# Side-chain swaps in an antibody against a LysM domain protein

The target is a LysM domain-containing protein from an Acidobacteriota bacterium.

Target sequence: MPNPNLLEVGSQIVVPASVAPPRAPTKYTVGPGDTLWTIAQRQLHRSSCWSCIARANPELRDANLLHEGQVLLIPASCQP

Starting antibody Fv, numbered sequentially along each chain: VH: EVQLVESGGGLVQPGGSLRLSCAASGFTFSNNQMNWVRQAPGKGLEWVANIERSESYTYYVDSVRGRFTISRDNAKNSLYLQMNSLRAEDTAVYYCARNSPPTSYSSGTTIDYWGQGTLVTVSS VL: DIQMTQSPSTLSASVGDRVTITCRASQSIGIQLAWYQQKPRKAPKLLIYKASTLQSGVPSRFSGSGSGTEFTLTISSLQPDDFATYYCQQNVDYPWTFGGGTKVEIK

Here is the predicted structure of the unmutated complex.
């Protein structure tokens, strides 16, 4: 059932901003001193989301091997 | 030896402003995230703000967002807290606090050193 | 926000007693928990980080355990120097939050 606020006018569906599609995954270039914790805080607004970034970049094998200039995939959303 | 020395505390009226400073020595200041943590008289500890190694990324507890600004000058080994629109509930000892350096992406960091604090009293 | 609930709020014990302080998180924090000791009018001092790792220079009578939502700080044989207030803190997400504190009083 469509939301009455969305559909009762001429069969048009209006999607409120609160139900906008999830944002797409993005790319992040590793800077000096970055860790997955700091990248998660900046990009996903929660440091605990570092684990979601690790899963999205399965070629990461050792946390101490982040290289300046390396490109990481940042998932659109995270349930850490 | 690591040292963090706060200054700039004092008595101020509600609605006033105060700028705290923290002088750091004994470590490479630009390699550490920094915090302000406060403690109201007779009360527990409250984290106030964090600043990453550069000034570009700052984080605040909700009660101070929009009123307080954390900043740093890495050339001067100094951390600052600009406090505006002060309220009685901001009365506290304010501690400068350092995060440990990161050791891996899977380990978070922890506050490993604290200064001795500077007292801010907000009273009419 | 992650709430940290600490118990007891005050504890009285004799020198030599085993003392246990507990800390609960309102959601899982993994092992991102620190314990601090604070003596009156002094800055807090880090005792334990990552739930169970002893900070350098801290006596071995201090230990920490737990993961997820439940954590303990144990003092195996209380000494006169251990009179202080103890705080737990989560370091997993902002705002970082502390427990309400446990004041340990020496009989």
């Amino acid at each position: 059932m469509p939301n009455p606020n969305l559909l009762e006018v001429g069969s048009q569906i209006v999607v409120p901003a609160s139900v906008a599609p999830p944002r797409a995954p993005t790319k992040y270039t590793v800077g000096p001193g970055d860790t997955l914790w700091t990248i998660a805080q900046r990009q996903l607004h929660r440091s605990s989301c570092w684990s979601c970034i690790a899963r999205a970049n399965p070629e990461l094998r050792d946390a101490n091997l982040l290289h300046e200039g390396q490109v990481l995939l940042i998932p659109a959303s995270c349930q850490p | 030896e690591v040292q963090l020395v706060e200054s700039g505390g004092g008595l101020v009226q509600p609605g006033g402003s105060l700028r705290l400073s923290c002088a750091a020595s004994g470590f490479t200041f630009s390699n550490n995230q920094m915090n302000w943590v406060r403690q109201a008289p007779g009360k527990g500890l409250e984290w106030v703000a964090n600043i990453e190694r550069s000034e570009s990324y700052t984080y605040y507890v909700d009660s101070v967002r929009g009123r307080f600004t954390i900043s740093r000058d890495n050339a001067k080994n100094s951390l600052y807290l600009q406090m505006n629109s002060l309220r009685a509930e901001d009365t506290a000892v304010y501690y400068c606090a350092r995060n440990s350096p990161p050791t891996s992406y899977s380990s978070g960091t922890t506050i490993d050193y604290w200064g001795q604090g500077t007292l801010v009293t907000v009273s009419s | 926000d992650i709430q940290m609930t600490q118990s007891p709020s005050t504890l009285s014990a004799s020198v030599g007693d085993r003392v246990t302080i507990t800390c609960r998180a309102s959601q899982s924090i993994g092992i991102q928990l620190a314990w601090y000791q604070q003596k009156p009018r002094k800055a807090p001092k880090l005792l334990i980080y990552k739930a169970s790792t002893l900070q350098s220079g801290v006596p071995s009578r201090f230990s920490g355990s737990g993961s997820g939502t439940e954590f303990t700080l144990t003092i195996s044989s209380l000494q006169p120097d251990d009179f202080a207030t103890y705080y737990c803190q989560q370091n997993v997400d902002y705002p970082w939050t502390f427990g309400g504190g446990t004041k340990v009083e020496i009989k």

Every structure and outcome here is computed, and none has been measured.

## VH arginine 53 to alanine, tyrosine 57 to methionine and tyrosine 105 to serine; VL tyrosine 94 to aspartate

Problem: VH Arg53 grazes target Pro32 and Gly33. VH Tyr57 rests on target Arg42, VH Tyr105 on target Leu36, Asp62 and Ala63, and VL Tyr94 on target Gln41. How does this candidate compare with the start?

Solution: It ranks far worse, with no reliable pose. Removing three aromatic rings probably costs too much packing, though no swap is isolated.

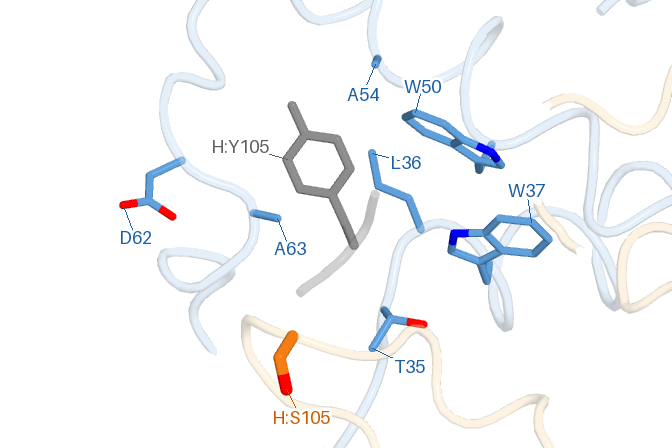
VH tyrosine 105 to serine, overlaid on the earlier pose near target Leu36, Asp62 and Ala63, with the old side chain gray, the new orange and target residues blue. Only one of the repeated predictions is pictured each time, with dashes for its possible hydrogen bonds; the discussion ignores those that don't recur across predictions.

## VH arginine 53 to aspartate and glycine 108 to asparagine

Problem: VH Arg53 skims target Pro32 and Gly33, and VH Gly108 skims target Trp37. What follows from changing both?

Solution: Predicted affinity falls sharply, and the pose is uncertain. Such faint original contacts do not explain the drop.

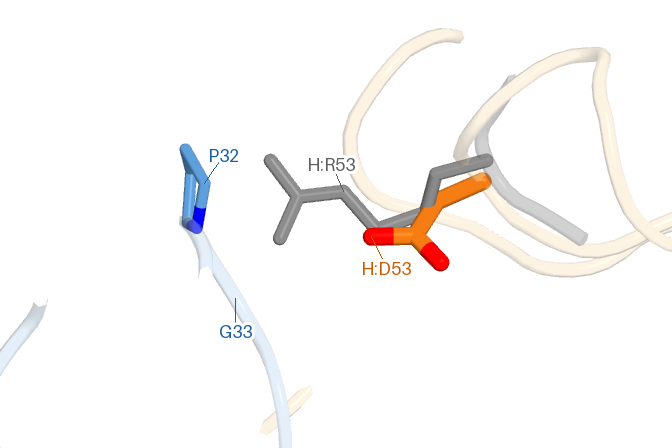
VH arginine 53 to aspartate, overlaid on the earlier pose near target Pro32 and Gly33.

## VH tyrosine 57 to histidine; VL glutamine 32 to tyrosine

Problem: VH Tyr57 lies against target Arg42, and VL Gln32 against target Trp37. How do the new rings fare?

Solution: The candidate ranks lower. Both keep their partners, but VL Asp93 stops packing against target Ser48. Histidine may offer arginine a poorer aromatic face, or the new tyrosine may nudge neighboring loops.

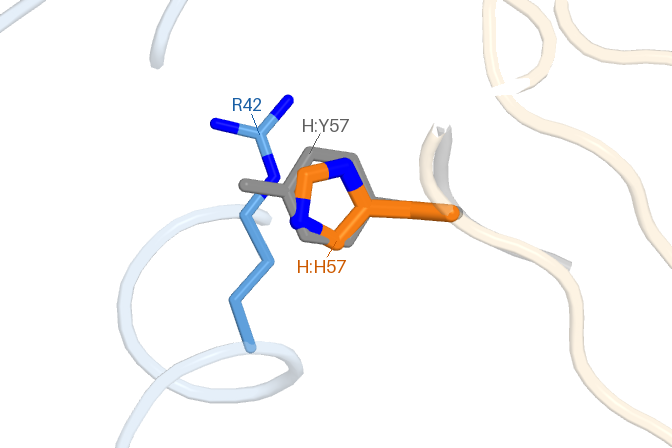
VH tyrosine 57 to histidine, beside target Arg42.

## VH tyrosine 57 to valine and glycine 108 to serine

Problem: VH Tyr57 meets target Arg42, while VH Gly108 brushes target Trp37. What is the effect?

Solution: This pair badly underperforms in silico and yields no dependable pose. Valine cannot stack against arginine as a ring can, which may contribute.

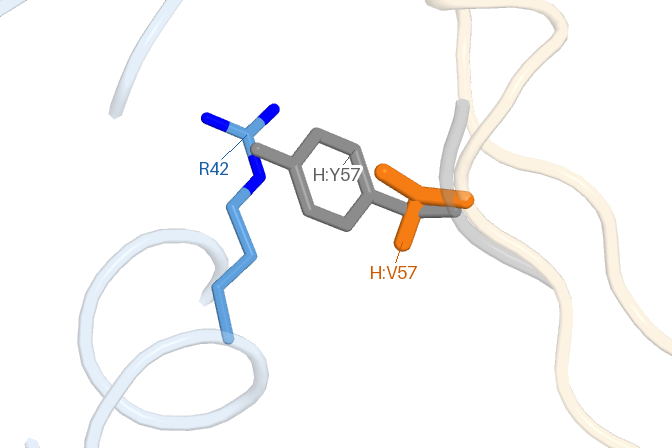
VH tyrosine 57 to valine, overlaid on the earlier pose near target Arg42.

## VH glutamate 52 to aspartate; VL aspartate 93 to asparagine

Problem: VH Glu52 forms a salt bridge with target Arg42. VL Asp93 forms one with target Arg46 and hydrogen-bonds to target Ser47 and Ser48. How do these similar residues compare?

Solution: They rank much worse, without a settled pose. Shortening one acid and neutralizing the other plausibly weakens both bridges.

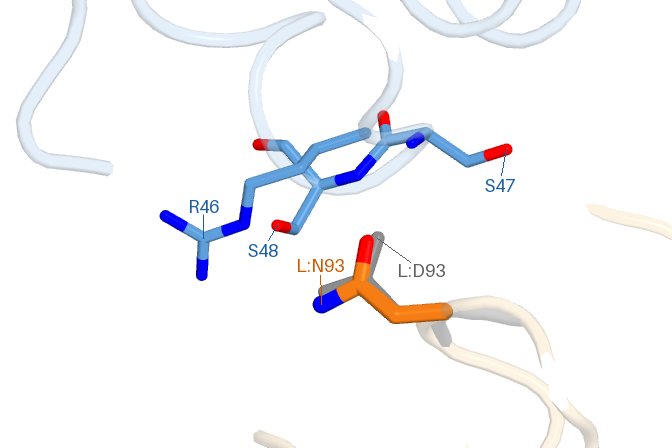
VL aspartate 93 to asparagine, overlaid on the earlier pose near target Arg46, Ser47 and Ser48.

## VH serine 107 to phenylalanine; VL glutamine 32 to leucine

Problem: VH Ser107 grazes target Trp37, and VL Gln32 packs against it. What do hydrophobic replacements do?

Solution: Predicted affinity falls steeply. Their own contacts are unchanged, but VH Tyr105 loses target Leu36 and VL Val92 loses target Trp37. The added bulk may displace neighbors.

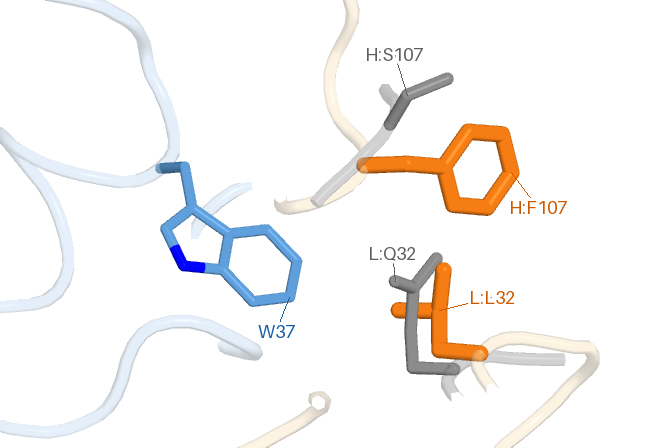
VH serine 107 to phenylalanine and VL glutamine 32 to leucine, around target Trp37.

## VH arginine 53 to glutamine; VL tyrosine 94 to glycine

Problem: VH Arg53 lightly touches target Pro32 and Gly33, and VL Tyr94 leans on target Gln41. Where does this candidate rank?

Solution: Far lower, with no trustworthy pose. Glycine removes the ring and may loosen CDR-L3, making it the likelier cause.

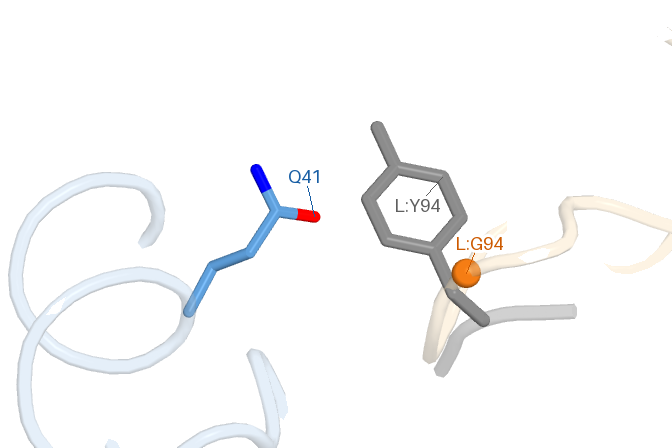
VL tyrosine 94 to glycine, near target Gln41.

## VH tyrosine 105 to leucine and serine 106 to tryptophan; VL asparagine 91 to serine and valine 92 to asparagine

Problem: VH Tyr105 contacts target Leu36, Asp62 and Ala63, and VH Ser106 target Trp50. VL Asn91 skims target Trp37, while VL Val92 meets target Trp37 and Ser48. How does reworking both CDR3 loops fare?

Solution: The candidate ranks better and becomes the current lead. VH Trp106 nestles against target Leu36, Trp50, Ala54, Leu60 and Arg61, its backbone hydrogen-bonding to target Trp37. VH Leu105 moves to target Asn64, Leu65 and Leu66. VL Asn92 makes a backbone-to-backbone hydrogen bond with target Ser48, and VL Ser91 still skims target Trp37. Covering a largely hydrophobic patch with tryptophan probably helps, but the four swaps share the credit.

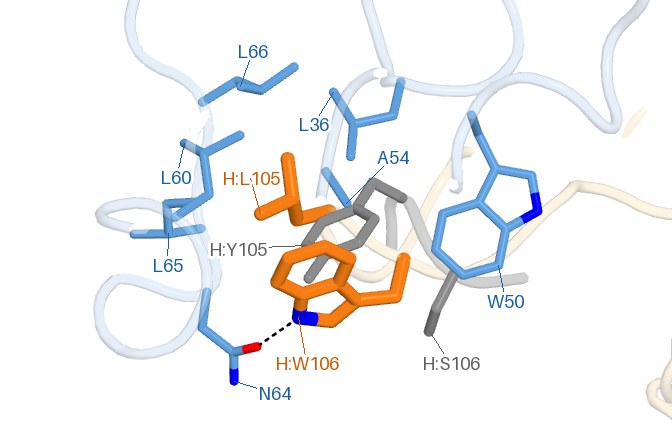
VH tyrosine 105 to leucine and serine 106 to tryptophan, among target Leu36, Trp50, Leu60 and Leu66.

## VH leucine 105 to tyrosine; VL aspartate 93 to glycine

Problem: VH Leu105 lies along target Asn64 to Leu66, and VL Asp93 engages target Arg46, Ser47 and Ser48. How does this compare with the current lead?

Solution: It ranks far worse, and its placement is unclear. Glycine cannot replace the acid's interactions, and tyrosine may no longer fit beside VH Trp106.

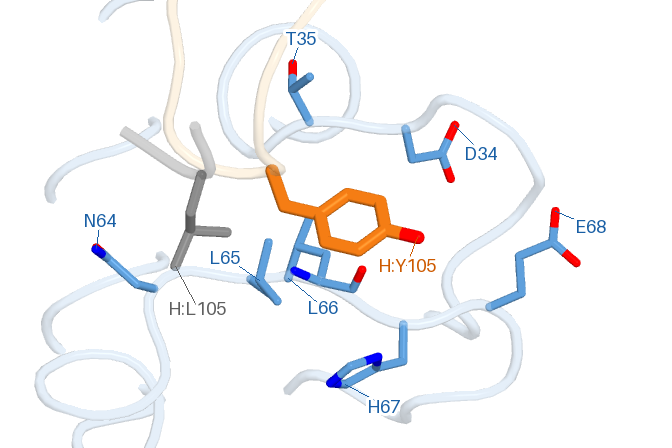
VH leucine 105 to tyrosine, overlaid on the earlier pose near target Asn64, Leu65 and Leu66.

## VL glutamine 27 to arginine and aspartate 93 to glutamate

Problem: VL Gln27 grazes target Arg46, which VL Asp93 engages along with target Ser47 and Ser48. What do longer side chains do?

Solution: Predicted affinity falls. VL Arg27 finds no lasting partner, and VL Glu93 keeps the salt bridge but loses both serines, probably through its extra length. VH Glu52 also leaves target Thr38. New hydrogen bonds from VH Arg53 to target Pro32 and VH Leu105 to target Asn64 evidently do not compensate.

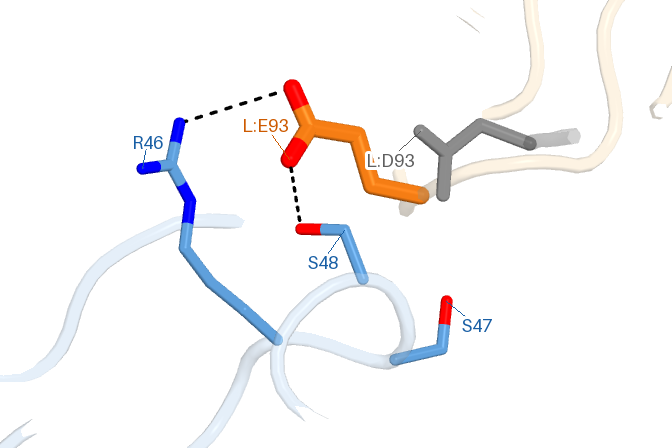
VL aspartate 93 to glutamate, near target Arg46, Ser47 and Ser48.

## VL aspartate 93 to glutamate and tyrosine 94 to glutamate

Problem: VL Asp93 holds target Arg46, Ser47 and Ser48, while VL Tyr94 rests on target Gln41. How do adjacent glutamates perform?

Solution: They underperform heavily in silico. VL Glu93 keeps target Arg46 and Ser48 but loses the backbone hydrogen bonds. VL Glu94 keeps target Gln41 and hydrogen-bonds to target Ser47, and VH contacts shift. The contacts hardly explain so large a drop; the missing ring or crowded charges may matter.

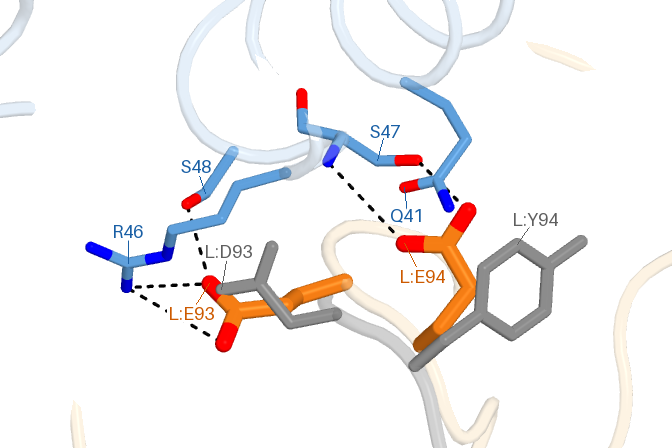
VL aspartate 93 and tyrosine 94, each to glutamate, near target Gln41, Arg46, Ser47 and Ser48.

## VH glutamate 52 to leucine, tyrosine 57 to histidine and leucine 105 to alanine; VL asparagine 92 to phenylalanine

Problem: VH Glu52 touches target Thr38 and, like VH Tyr57, engages target Arg42. VH Leu105 meets target Asn64 to Leu66, and VL Asn92 bonds to target Ser48 through its backbone. What happens?

Solution: The ranking is far lower, with no convincing pose. Losing the salt bridge and trimming the packing are plausible causes that cannot be separated.

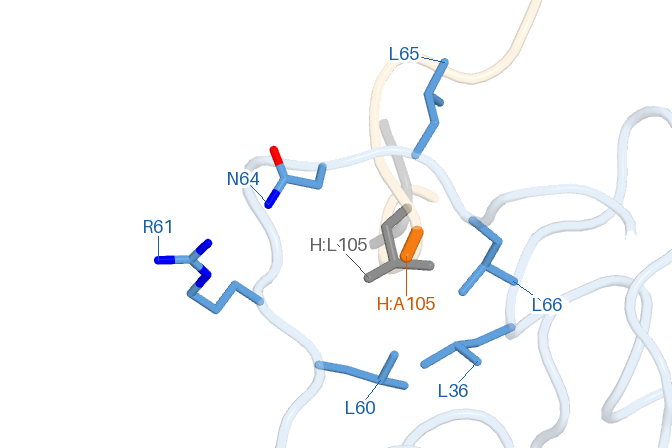
VH leucine 105 to alanine, near target Asn64, Leu65 and Leu66.

## VH glutamate 52 to aspartate and arginine 53 to glutamine

Problem: VH Glu52 contacts target Thr38 and Arg42, and VH Arg53 brushes target Pro32 and Gly33. How does this CDR-H2 pair fare?

Solution: Predicted affinity drops sharply, leaving the pose unresolved. Aspartate keeps the charge but may fall short of target Arg42.

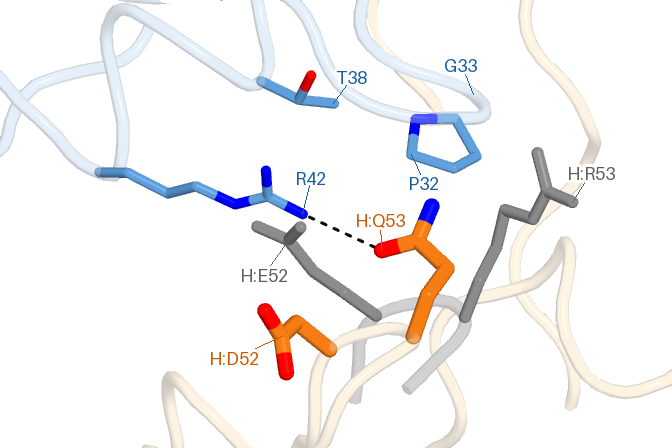
VH glutamate 52 to aspartate and arginine 53 to glutamine, near target Pro32, Gly33, Thr38 and Arg42.

## VH glutamate 52 to aspartate; VL asparagine 92 to aspartate

Problem: VH Glu52 pairs with target Arg42 and touches target Thr38. The VL Asn92 backbone bonds to target Ser48. Where do two aspartates rank?

Solution: Far below the current lead, with no reliable pose. Every candidate with VH Asp52 has fared this way, suggesting that reach matters, though that swap never appears alone.

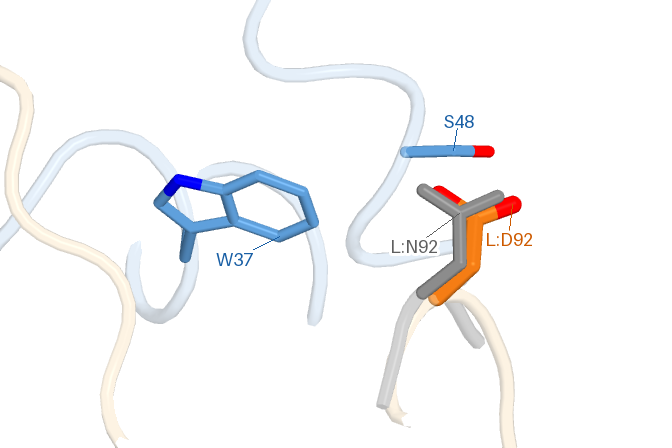
VL asparagine 92 to aspartate, overlaid on the earlier pose near target Trp37 and Ser48.

## VH glycine 108 to glutamate and threonine 109 to proline

Problem: VH Gly108 skims target Trp37, and VH Thr109 has no persistent target contact. What does this CDR-H3 change do?

Solution: It outperforms the current lead in silico and replaces it. Both new residues pack against target Trp37. VH Arg53 hydrogen-bonds to the target Pro32 backbone, VH Pro102 meets target Gly33, and VH Leu105 trades target Leu65 and Leu66 for Val30. Glutamate's methylenes and proline's ring probably cover the indole, and proline may stiffen the loop.

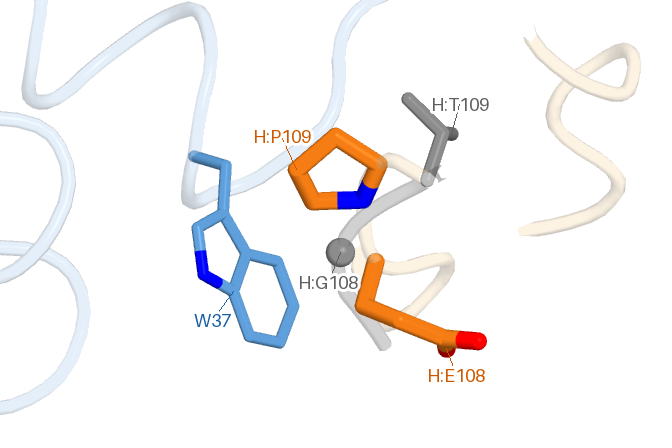
VH glycine 108 to glutamate and threonine 109 to proline, beside target Trp37.

## VH serine 104 to aspartate; VL glycine 30 to aspartate

Problem: VH Ser104 grazes target Asp34 and Thr35, while VL Gly30 has no regular target partner. What do two added acids do?

Solution: Predicted affinity rises, and this candidate becomes the current lead. VL Asp30 packs against target Trp50. VL Asn92 now hydrogen-bonds to that tryptophan and packs against target Ser48. VH Asp104 stays peripheral, also brushing target Leu66, and VH Leu105 loses target His67. Neither acid forms a salt bridge, so the gain may come from closer fit around target Trp50.

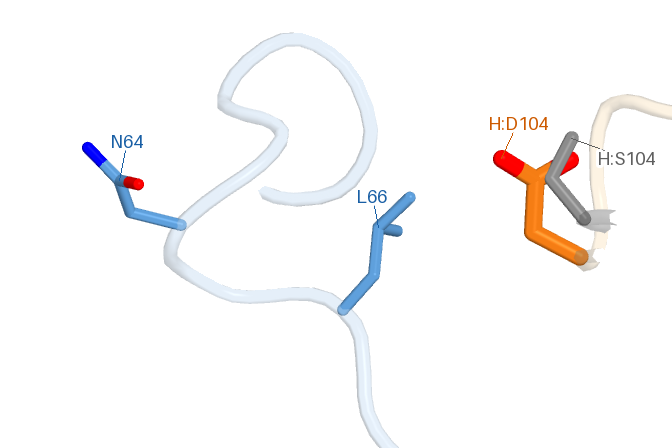
VH serine 104 to aspartate, near target Asn64 and Leu66.

## VH asparagine 32 to serine and arginine 53 to glutamine

Problem: VH Asn32 makes no steady contact, and VH Arg53 hydrogen-bonds to the target Pro32 backbone. How does the candidate compare?

Solution: It ranks about level, so the current lead stays. VH Ser32 remains unengaged, VH Gln53 only grazes target Gly33, and VH Pro102 gains target Thr35. The hydrogen bond seems dispensable, hinting that earlier drops with VH Gln53 came from the accompanying swaps.

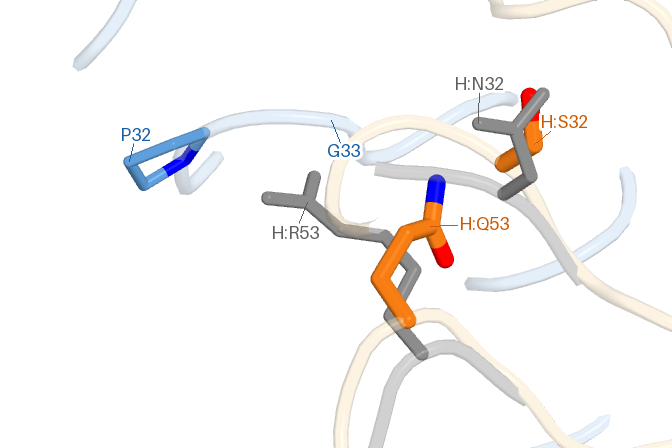
VH asparagine 32 to serine and arginine 53 to glutamine, near target Pro32 and Gly33.

## VH glutamine 33 to tyrosine and proline 102 to threonine

Problem: VH Gln33 brushes target Thr38, and VH Pro102 sits against target Gly33. What is the result?

Solution: The candidate ranks far worse. VH Tyr33 packs against target Thr38, while VH Thr102 meets target Thr35 and hydrogen-bonds to the target Gly33 backbone. VH Leu105 gains target Leu72, and VH Arg53 loses its hydrogen bond. These contacts do not explain the fall; proline may have been shaping CDR-H3.

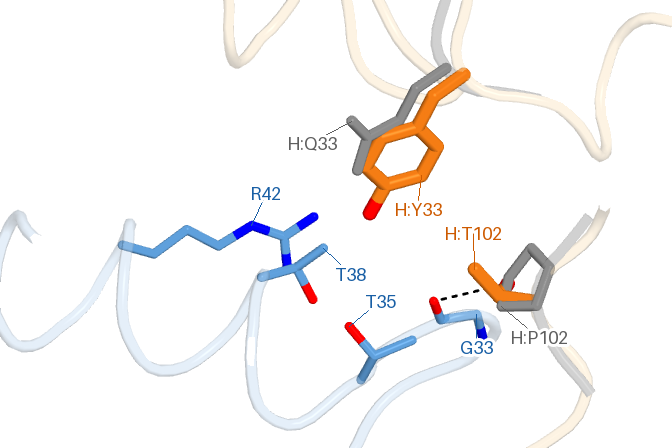
VH glutamine 33 to tyrosine and proline 102 to threonine, near target Gly33, Thr35 and Thr38.

## The final design

The best design overall ranks far better than the start and has a confidently predicted interface. It carries VH Asp104, Leu105, Trp106, Glu108 and Pro109, with VL Asp30, Ser91 and Asn92.

Final sequence: VH: EVQLVESGGGLVQPGGSLRLSCAASGFTFSNNQMNWVRQAPGKGLEWVANIERSESYTYYVDSVRGRFTISRDNAKNSLYLQMNSLRAEDTAVYYCARNSPPTDLWSEPTIDYWGQGTLVTVSS VL: DIQMTQSPSTLSASVGDRVTITCRASQSIDIQLAWYQQKPRKAPKLLIYKASTLQSGVPSRFSGSGSGTEFTLTISSLQPDDFATYYCQQSNDYPWTFGGGTKVEIK

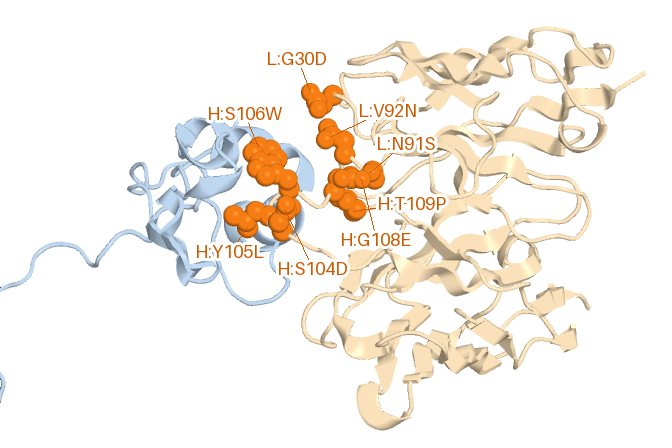
The final complex, with the target pale blue, the binder pale orange and side chains that differ from the start as orange spheres.

## What this target wants

The predictions favor covering the target's hydrophobic surface. VH Trp106 spans target Leu36, Trp50, Ala54 and Leu60, while VH Leu105 lies along target Val30 and Asp34 to Leu36. Target Trp37 is flanked by VH Glu108, VH Pro109 and VL Gln32, and target Trp50 also meets VL Asp30 and Asn92.

They also favor acids of particular lengths: glutamate at VH 52 for target Arg42, and aspartate at VL 93 for target Arg46, Ser47 and Ser48. Tyrosines support these pairs, at VH 57 against target Arg42 and at VH 59 and VL 94 against target Gln41.

Candidates rank lower when they resize or neutralize those acids, replace VH Tyr57 or VL Tyr94, put hydrophobic bulk at VL 32, or change VH Gln33 and Pro102 together. Because swaps always come in groups, each single-position preference remains an inference.